A tyrosine on one of the target's strands marked the binding site, along with a helix bearing a glutamate and an arginine, and further arginines in the loops. The target was an OmpR/PhoB-type domain-containing protein, and the binder was a nanobody. All structures and binding effects described here were predicted by computation, and none was measured.

Target sequence: MAARELCNTSARIQLTAIESLLINTLALSTERICSKQELIAGINKDPVAYSGLEMCLSRLQSKFRAAFDERLFRSVRNRGYCLVQDLKITH

Starting nanobody: QVQLVESGGGLVQPGGSLRLSCAASGSIDYIDTMGWYRQAPGEQRESVASMDDGGNTTYADSVKGRFTISRDNAKNTVALQMNSLKPEDTAVYYCHALIDSGYDFRMYWGQGTQVTVSS

The predicted pose of the binder on its target:
């Protein structure tokens, strides 16, 4: 189930299909950490051919910060990326 | 604030070599991926090579075997060794980095350096 919206008590943002899949892949992962390959697979793209993950993470982080003034992602050295927020998923 | 500064571009004959370098400075907690894009006149910007913090590399098919990306994490630098250069490699080359600054997580770009391969 892909998230369509992120919200808190003061703001909401809409998510694209790819953004929803990224969030769900991270939120459902063990330790909430995913490698780049796991994230690319989680958004239904080919890890060998797809080169847009970092740009997508950056843009989604900017959208999140503009709405919530908070961080969404953190890099985990040699592991990948994780969520830094407890997210409420709504549809 | 984060800055990426490229160097090493120039004019070279076909078959020649150039080495590009890029240094990141400023408010940096962690640099994840560093790499290079290029843009020829009238073309879209395309990925050339990238390397993550663990040393995993990705190359465009058009440069495999000719270009080598390397990183010095102690100096926050990335380099691109470009061998067997062809006229088709003529472009502005842009350094990029995905940086966790502690306060933000976003992609940064350099101003670009011109590489011209011409006889």
């Amino acid at each position: 189930m892909a998230a369509r919206e992120l919200c808190n008590t003061s703001a909401r943002i809409q998510l694209t299909a790819i953004e929803s899949l990224l969030i769900n892949t991270l939120a459902l992962s063990t330790e909430r950490i995913c490698s780049k390959q796991e994230l690319i697979a989680g958004i239904n793209k080919d890890p060998v051919a797809y080169s847009g993950l970092e740009m997508c993470l950056s843009r989604l982080q900017s959208k999140f910060r503009a709405a919530f003034d908070e961080r969404l992602f953190r890099s985990v050295r040699n592991r990948g990326y994780c969520l830094v927020q407890d997210l409420k998923i709504t549809h | 604030q984060v800055q990426l500064v490229e160097s090493g571009g120039g004019l070279v004959q076909p078959g020649g070599s150039l080495r590009l370098s890029c240094a990141a400075s400023g408010s940096i907690d962690y640099i994840d991926t560093m790499g290079w894009y290029r843009q020829a006149p009238g073309e879209q910007r395309e990925s050339v090579a990238s390397m993550d913090d663990g040393g995993n590399t990705t190359y465009a098919d058009s440069v495999k075997g000719r270009f080598t990306i390397s990183r010095d994490n102690a100096k926050n630098t990335v380099a691109l060794q470009m061998n067997s250069l062809k006229p088709e490699d003529t472009a502005v080359y842009y350094c990029h980095a995905l940086i966790d600054s502690g306060y933000d997580f976003r992609m940064y770009w350099g101003q670009g350096t011109q590489v011209t391969v011409s006889s």

Numbering is sequential along each chain, without an antibody scheme. That tyrosine, the target's Tyr81, initially met Asp32 of the binder's CDR1 and Leu98 and Phe105 of its CDR3. The binder's Asp100 and Asp104 formed salt bridges with target Arg71 and Arg65, respectively.

## Trial 1: Leu98Ile

With Leu98Ile present, the binder's hold was predicted to loosen. Leucine had rested against target Glu54 and Tyr81, whereas the variant could not be placed reliably. Isoleucine branches closer to the backbone and may have fitted this space poorly.

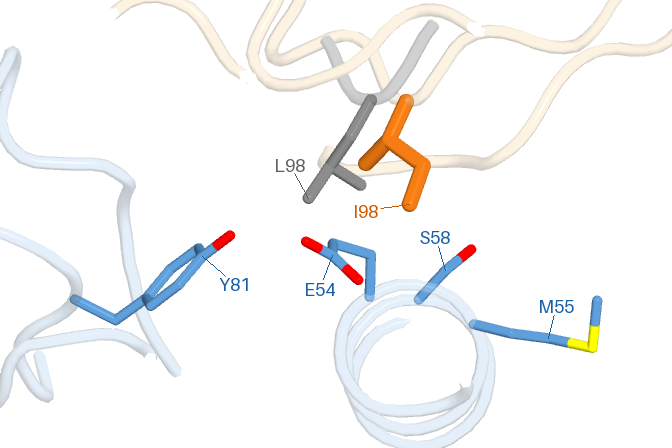
Leu98Ile near target Glu54 and Tyr81, with the old side chain gray, the new one orange and target residues blue. Here and below, any dashes link polar atoms that lie close in one sampled model; a bond that most other predictions lack is treated as absent in the text.

## Trial 2: Thr33Gln

Thr33Gln, in CDR1, left predicted affinity about unchanged. Both polar side chains lay against target Glu54 and hydrogen-bonded to it, so the extra length apparently added nothing. The baseline kept threonine.

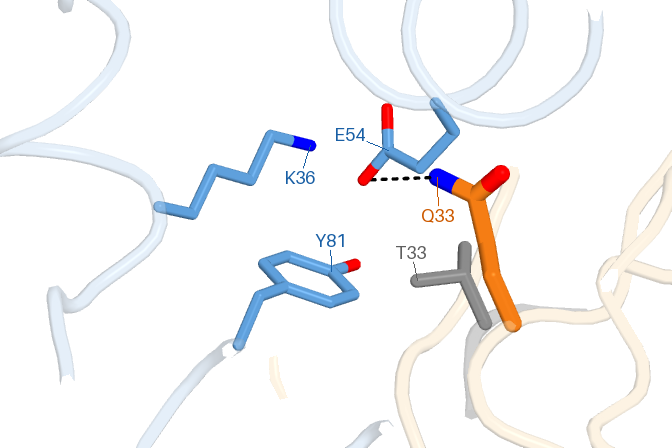
Thr33Gln with target Lys36, Glu54 and Tyr81.

## Trial 3: Asp32Asn

The complex bearing Asp32Asn was modelled as tighter than the baseline. Aspartate had put a negative charge near target Glu54. Asparagine, similar in shape but neutral, preserved the packing and hydrogen bond with target Tyr81, so relief from repulsion probably explained the gain. The edit was carried forward.

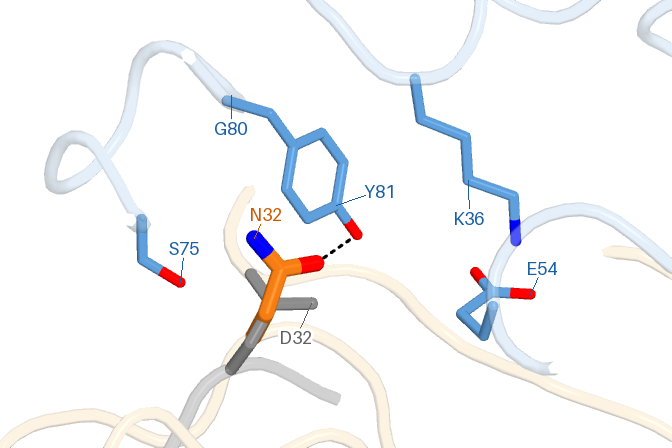
Asp32Asn with target Glu54, Ser75 and Tyr81.

## Trial 4: Asp100Gly

Asp100Gly came next, and the result was a far looser predicted binder. Aspartate had paired with target Arg71, leaned on Ser75 and hydrogen-bonded to that serine's backbone. The variant had no dependable pose, plausibly because glycine removed this anchor and made CDR3 more flexible.

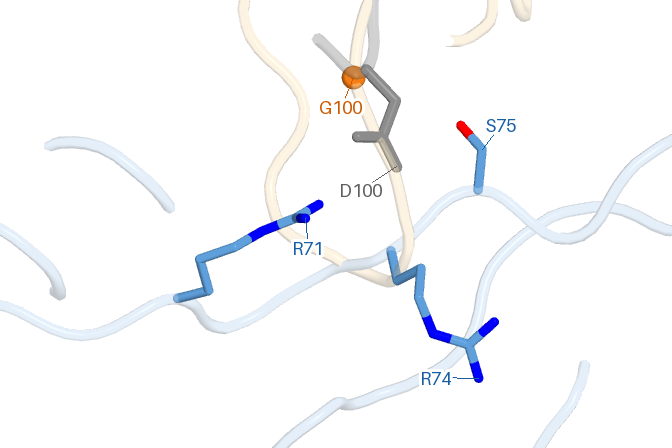
Asp100Gly laid onto the earlier design's pose, with target Arg71, Arg74 and Ser75.

## Trial 5: Tyr30Arg

After Tyr30Arg, in CDR1, the binder was expected to bind more loosely. Tyrosine had lain across target Ser75 and Arg77 and hydrogen-bonded to the backbone of Asn78. Arginine kept the packing but lost the bond, and its positive charge probably repelled nearby target Arg77.

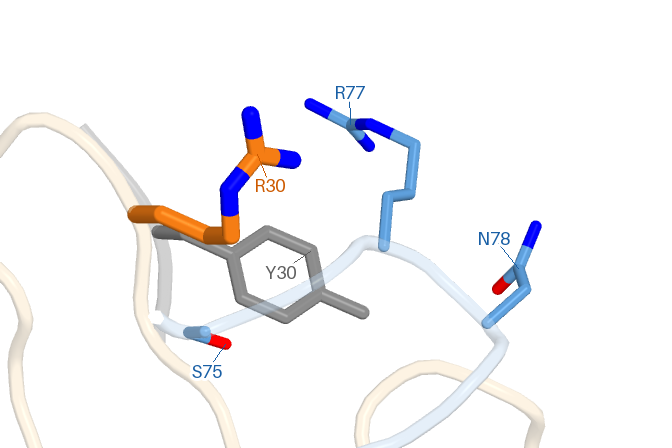
Tyr30Arg with target Ser75, Arg77 and Asn78.

## Trial 6: Tyr30Lys

With Tyr30Lys in place, the modelled hold loosened. No trustworthy pose showed what replaced tyrosine's contacts, but a second positively charged substitute faring poorly was consistent with repulsion from target Arg77. Tyrosine stayed.

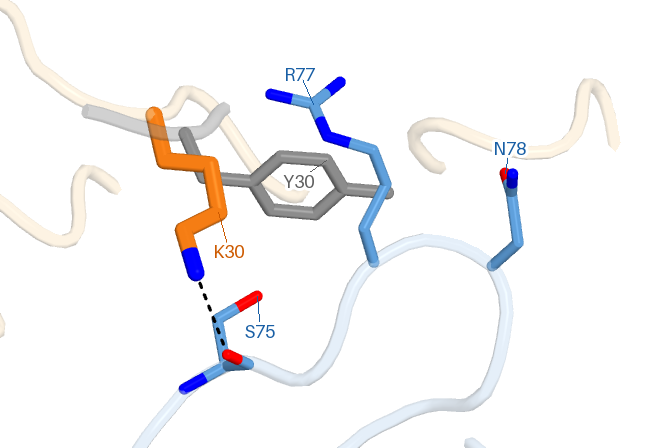
Tyr30Lys with target Ser75, Arg77 and Asn78.

## Trial 7: Phe105Met

Phe105Met raised predicted affinity greatly and entered the baseline. Phenylalanine had touched target Leu57, Gln61, Phe73 and Tyr81, while methionine settled against Phe73, Arg74 and Tyr81.

Its neighbours changed too. Binder Asp100 gained a further hydrogen bond to target Ser75, and binder Asp104 gained packing and a hydrogen bond with target Gln61, although binder Asn32 lost its bond to target Tyr81. Exchanging a rigid ring for a flexible hydrophobic chain may have let CDR3 seat more closely.

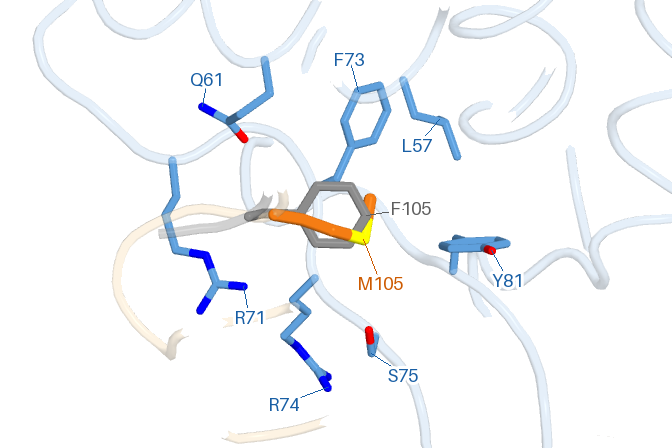
Phe105Met with target Leu57, Gln61, Phe73, Arg74 and Tyr81.

## Trial 8: Asp52Arg

The complex bearing Asp52Arg, in CDR2, was predicted to be looser than the baseline. Aspartate had grazed target Lys36 and Gln37, and arginine only brushed Lys36, Glu54, Gly80 and Tyr81.

Binder Asn32 regained its bond to target Tyr81, but the hydrogen bonds from binder Thr33 to target Glu54 and from binder Asp100 to the side chain of target Ser75 disappeared. Binder Met107 also came off target Met55. The bulky arginine may have shifted the interface.

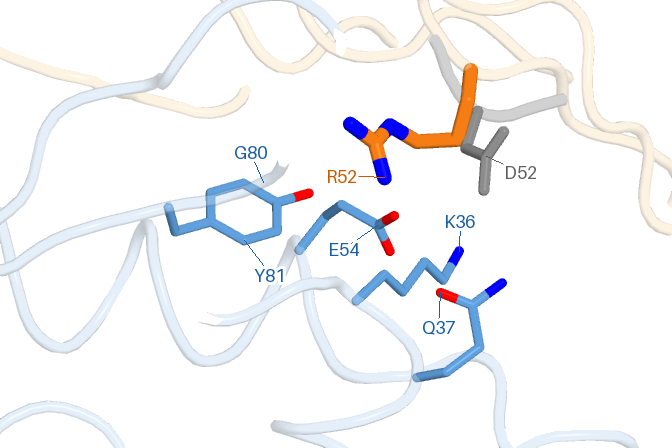
Asp52Arg with target Lys36, Gln37, Glu54 and Tyr81.

## Trial 9: Thr58Asn

Thr58Asn, also in CDR2, gave a binder computed to be about as tight as the baseline. Threonine had scarcely reached target Val48, whereas asparagine hydrogen-bonded to its backbone. Such a peripheral bond may merely have replaced one to water, and the edit was not kept.

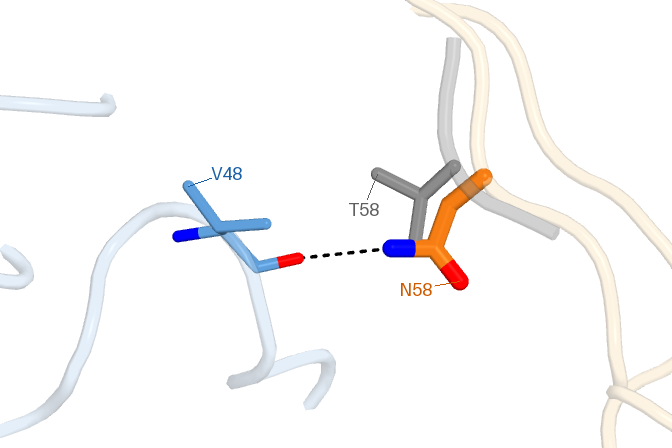
Thr58Asn with target Val48.

## Trial 10: Positions 33, 103, 104 and 105

After Thr33Arg, Tyr103Glu, Asp104Ala and Met105Thr, the binder was expected to bind far more loosely. In the baseline, Thr33 had bonded to target Glu54, Tyr103 and Asp104 had held target Arg65, and Met105 had met target Phe73 and Tyr81. Alanine could not form a salt bridge, and threonine offered less hydrophobic surface than methionine. However, the variant's pose was uncertain and no single edit could be blamed.

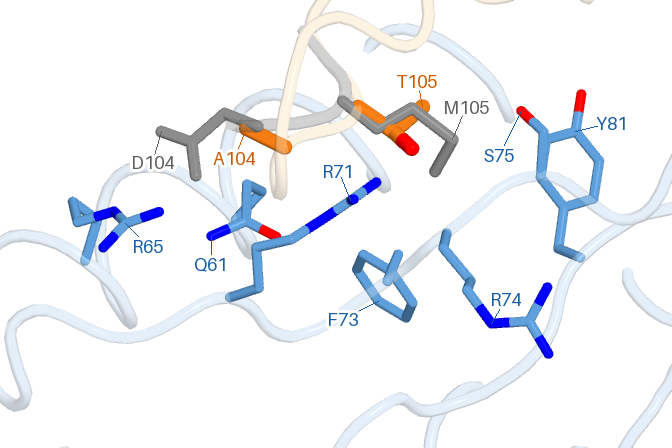
Met105Thr and Asp104Ala laid onto the earlier design's pose, with target Gln61, Arg65, Phe73 and Tyr81.

## Trial 11: Positions 100, 103, 105 and 106

With Asp100Tyr, Tyr103Asp, Met105Ile and Arg106Gln present, the predicted hold weakened sharply. These CDR3 edits replaced the binder's partners for target Arg71, Arg65, Phe73 and Ser62, respectively, and no reliable pose emerged. Losing the Asp100 salt bridge was a plausible contributor, given trial 4, but the effects could not be separated.

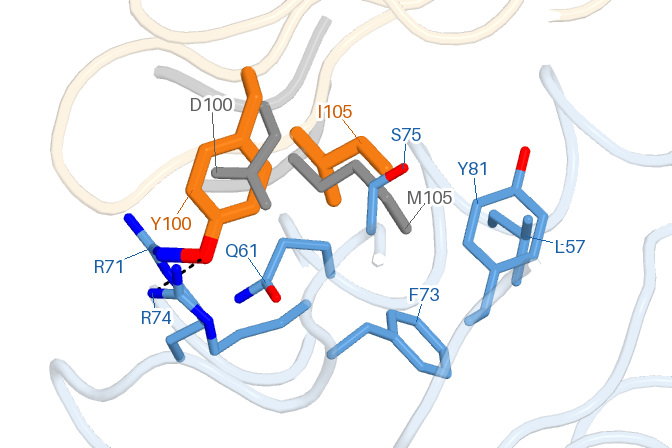
Met105Ile and Asp100Tyr with target Arg71, Phe73, Ser75 and Tyr81.

## Trial 12: Ser50Ala

Ser50Ala, in CDR2, lowered predicted affinity. Serine had made glancing contact with target Lys36, and alanine made no lasting contact. Elsewhere, binder Met107 lost its packing against target Met55. The hydroxyl may have supported the binder's local shape, but the contacts did not fully explain the loss.

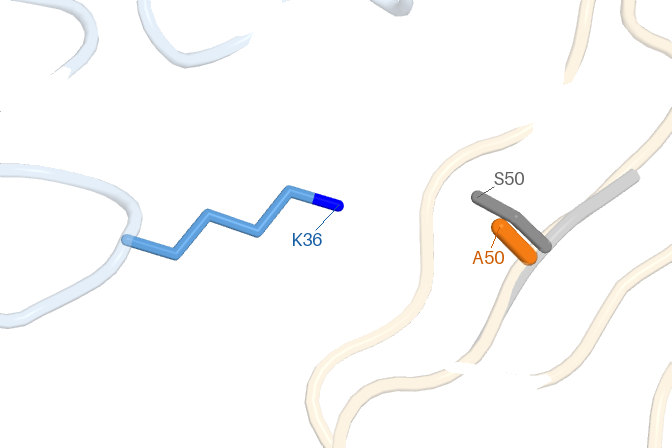
Ser50Ala with target Lys36.

## Trial 13: Positions 29, 30, 53 and 102

The complex bearing Asp29Ser, Tyr30His, Asp53Ser and Gly102Val was modelled as far looser than the baseline. In CDR1, position 29 lost its backbone hydrogen bond to target Arg77. His30 touched and bonded to that arginine but gave up target Ser75 and Asn78. Binder position 53 still grazed target Asn78, and position 102 kept its backbone bond to target Arg71.

Binder Asn32 and Ser101 gained hydrogen bonds, but Tyr103 stopped packing against target Arg65, and binder Asp104 lost both its salt bridge and its packing on target Gln61. This weakened grip on the helix may have mattered, though no edit was isolated as its cause.

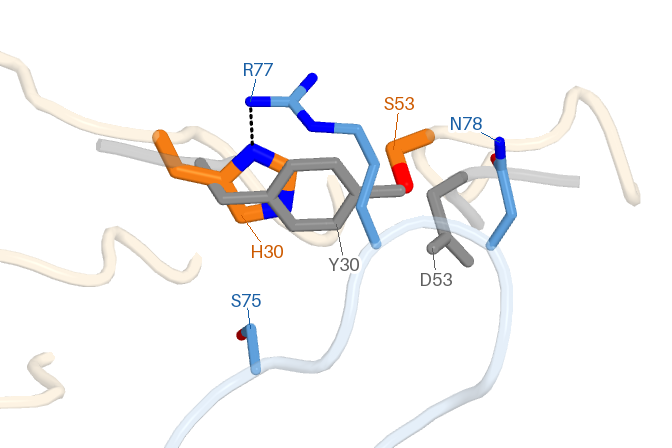
Tyr30His and Asp53Ser with target Ser75, Arg77 and Asn78.

## Trial 14: Positions 31, 53, 56 and 106

Ile31Val, Asp53Asn, Asn56Ser and Arg106Leu were evaluated together, and the result was a tighter predicted binder that became the baseline. In CDR3, arginine had rested on target Ser62, whereas leucine lay against target Ser58 and Gln61. Binder position 31 had no stable contact before or after, and positions 53 and 56 lost faint ones with target Asn78 and Gln37. Binder Tyr30 also lost its bond to the target's Asn78 backbone.

Leucine may have suited a helix that already carried the positive Arg65, but the gain belonged to the whole group.

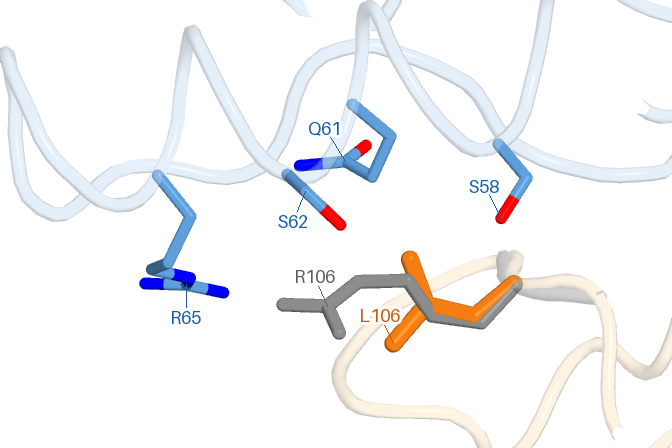
Arg106Leu with target Ser58, Gln61, Ser62 and Arg65.

## Trial 15: Leu98Ile revisited

After Leu98Ile on the updated baseline, the binder was again expected to bind more loosely. Isoleucine kept contact with target Glu54 but traded Tyr81 for Leu57. Binder Asp100 lost a hydrogen bond to target Ser75, while binder Asn32 and Met105 gained contacts with target Tyr81 and Arg74, respectively. Losses in both backgrounds suggested that leucine's shape mattered.

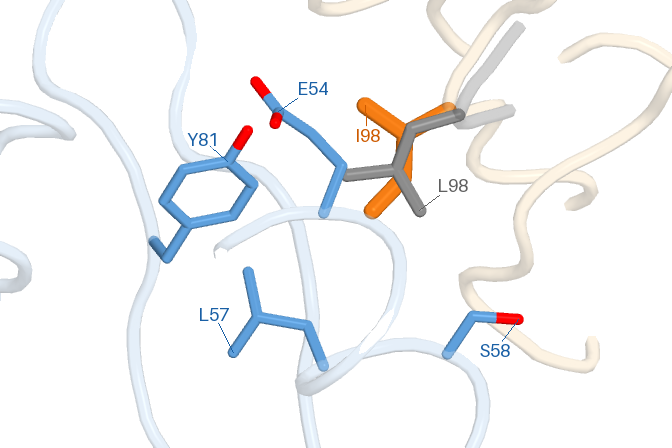
Leu98Ile with target Glu54, Leu57, Ser58 and Tyr81.

## Trial 16: Thr58Asn revisited

With Thr58Asn present, the predicted hold stayed about the same. Asparagine once more turned a faint contact with target Val48 into a hydrogen bond to its backbone, without evident benefit. Threonine remained.

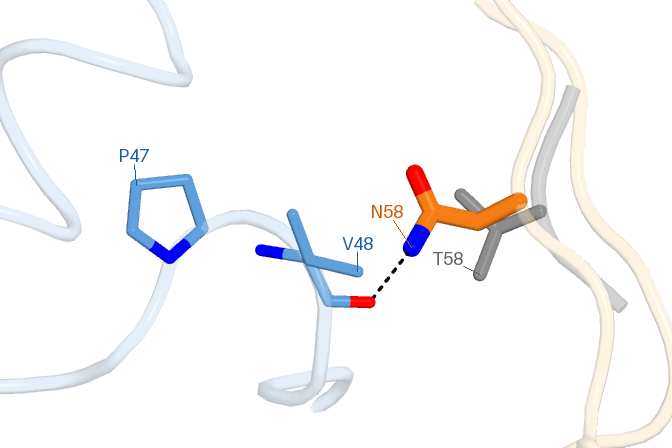
Thr58Asn with target Pro47 and Val48.

## Trial 17: Ser101Thr

Ser101Thr, in CDR3, kept computed affinity roughly unchanged. Neither residue touched the target consistently, so the added methyl group probably had nothing to engage. The edit was not carried forward.

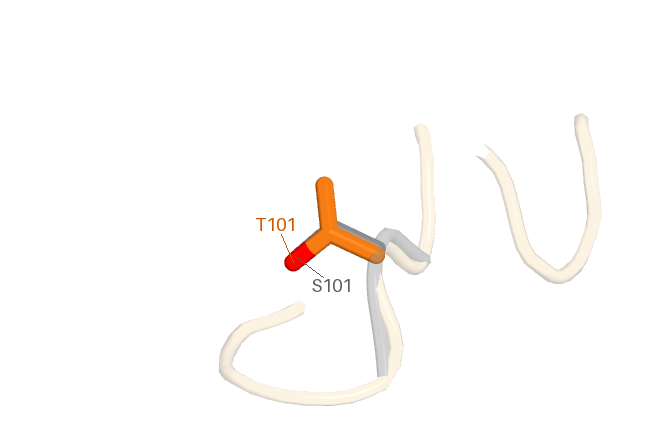
Ser101Thr, with no target residue close enough to be drawn.

## What the target wanted

The best design came from trial 14 and was predicted to bind far more tightly than the start, with a confidently modelled interface. It carried Ile31Val, Asp32Asn, Asp53Asn, Asn56Ser, Phe105Met and Arg106Leu.

Final nanobody: QVQLVESGGGLVQPGGSLRLSCAASGSIDYVNTMGWYRQAPGEQRESVASMDNGGSTTYADSVKGRFTISRDNAKNTVALQMNSLKPEDTAVYYCHALIDSGYDMLMYWGQGTQVTVSS

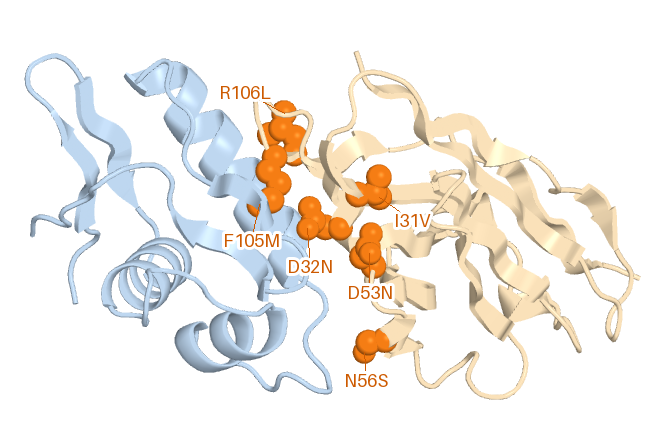
The final complex, with the target pale blue, the binder pale orange and side chains that differ from the start as orange spheres.

The predictions favored a CDR3 with a hydrophobic core and acidic anchors. Leucine suited binder position 98, against target Glu54 and Tyr81. Methionine suited position 105, where it finally met target Leu57, Phe73, Ser75 and Tyr81. Binder Asp100 held target Arg71 and Ser75, and both variants lacking it fared far worse. Binder Tyr103, Asp104 and Leu106 lined the target helix from Ser58 to Arg65, and binder Met107 and Trp109 covered target Glu54 and Met55, although none of these was tested alone.

In CDR1, the predictions favored tyrosine at position 30 and neutral polar residues at 32 and 33. They disfavored positive charge beside target Arg77, negative charge beside target Glu54, and the binder edits Leu98Ile, Asp52Arg and Ser50Ala. An extra hydrogen bond at the rim brought no clear predicted gain, whereas compatible charge and shape around target Tyr81 did.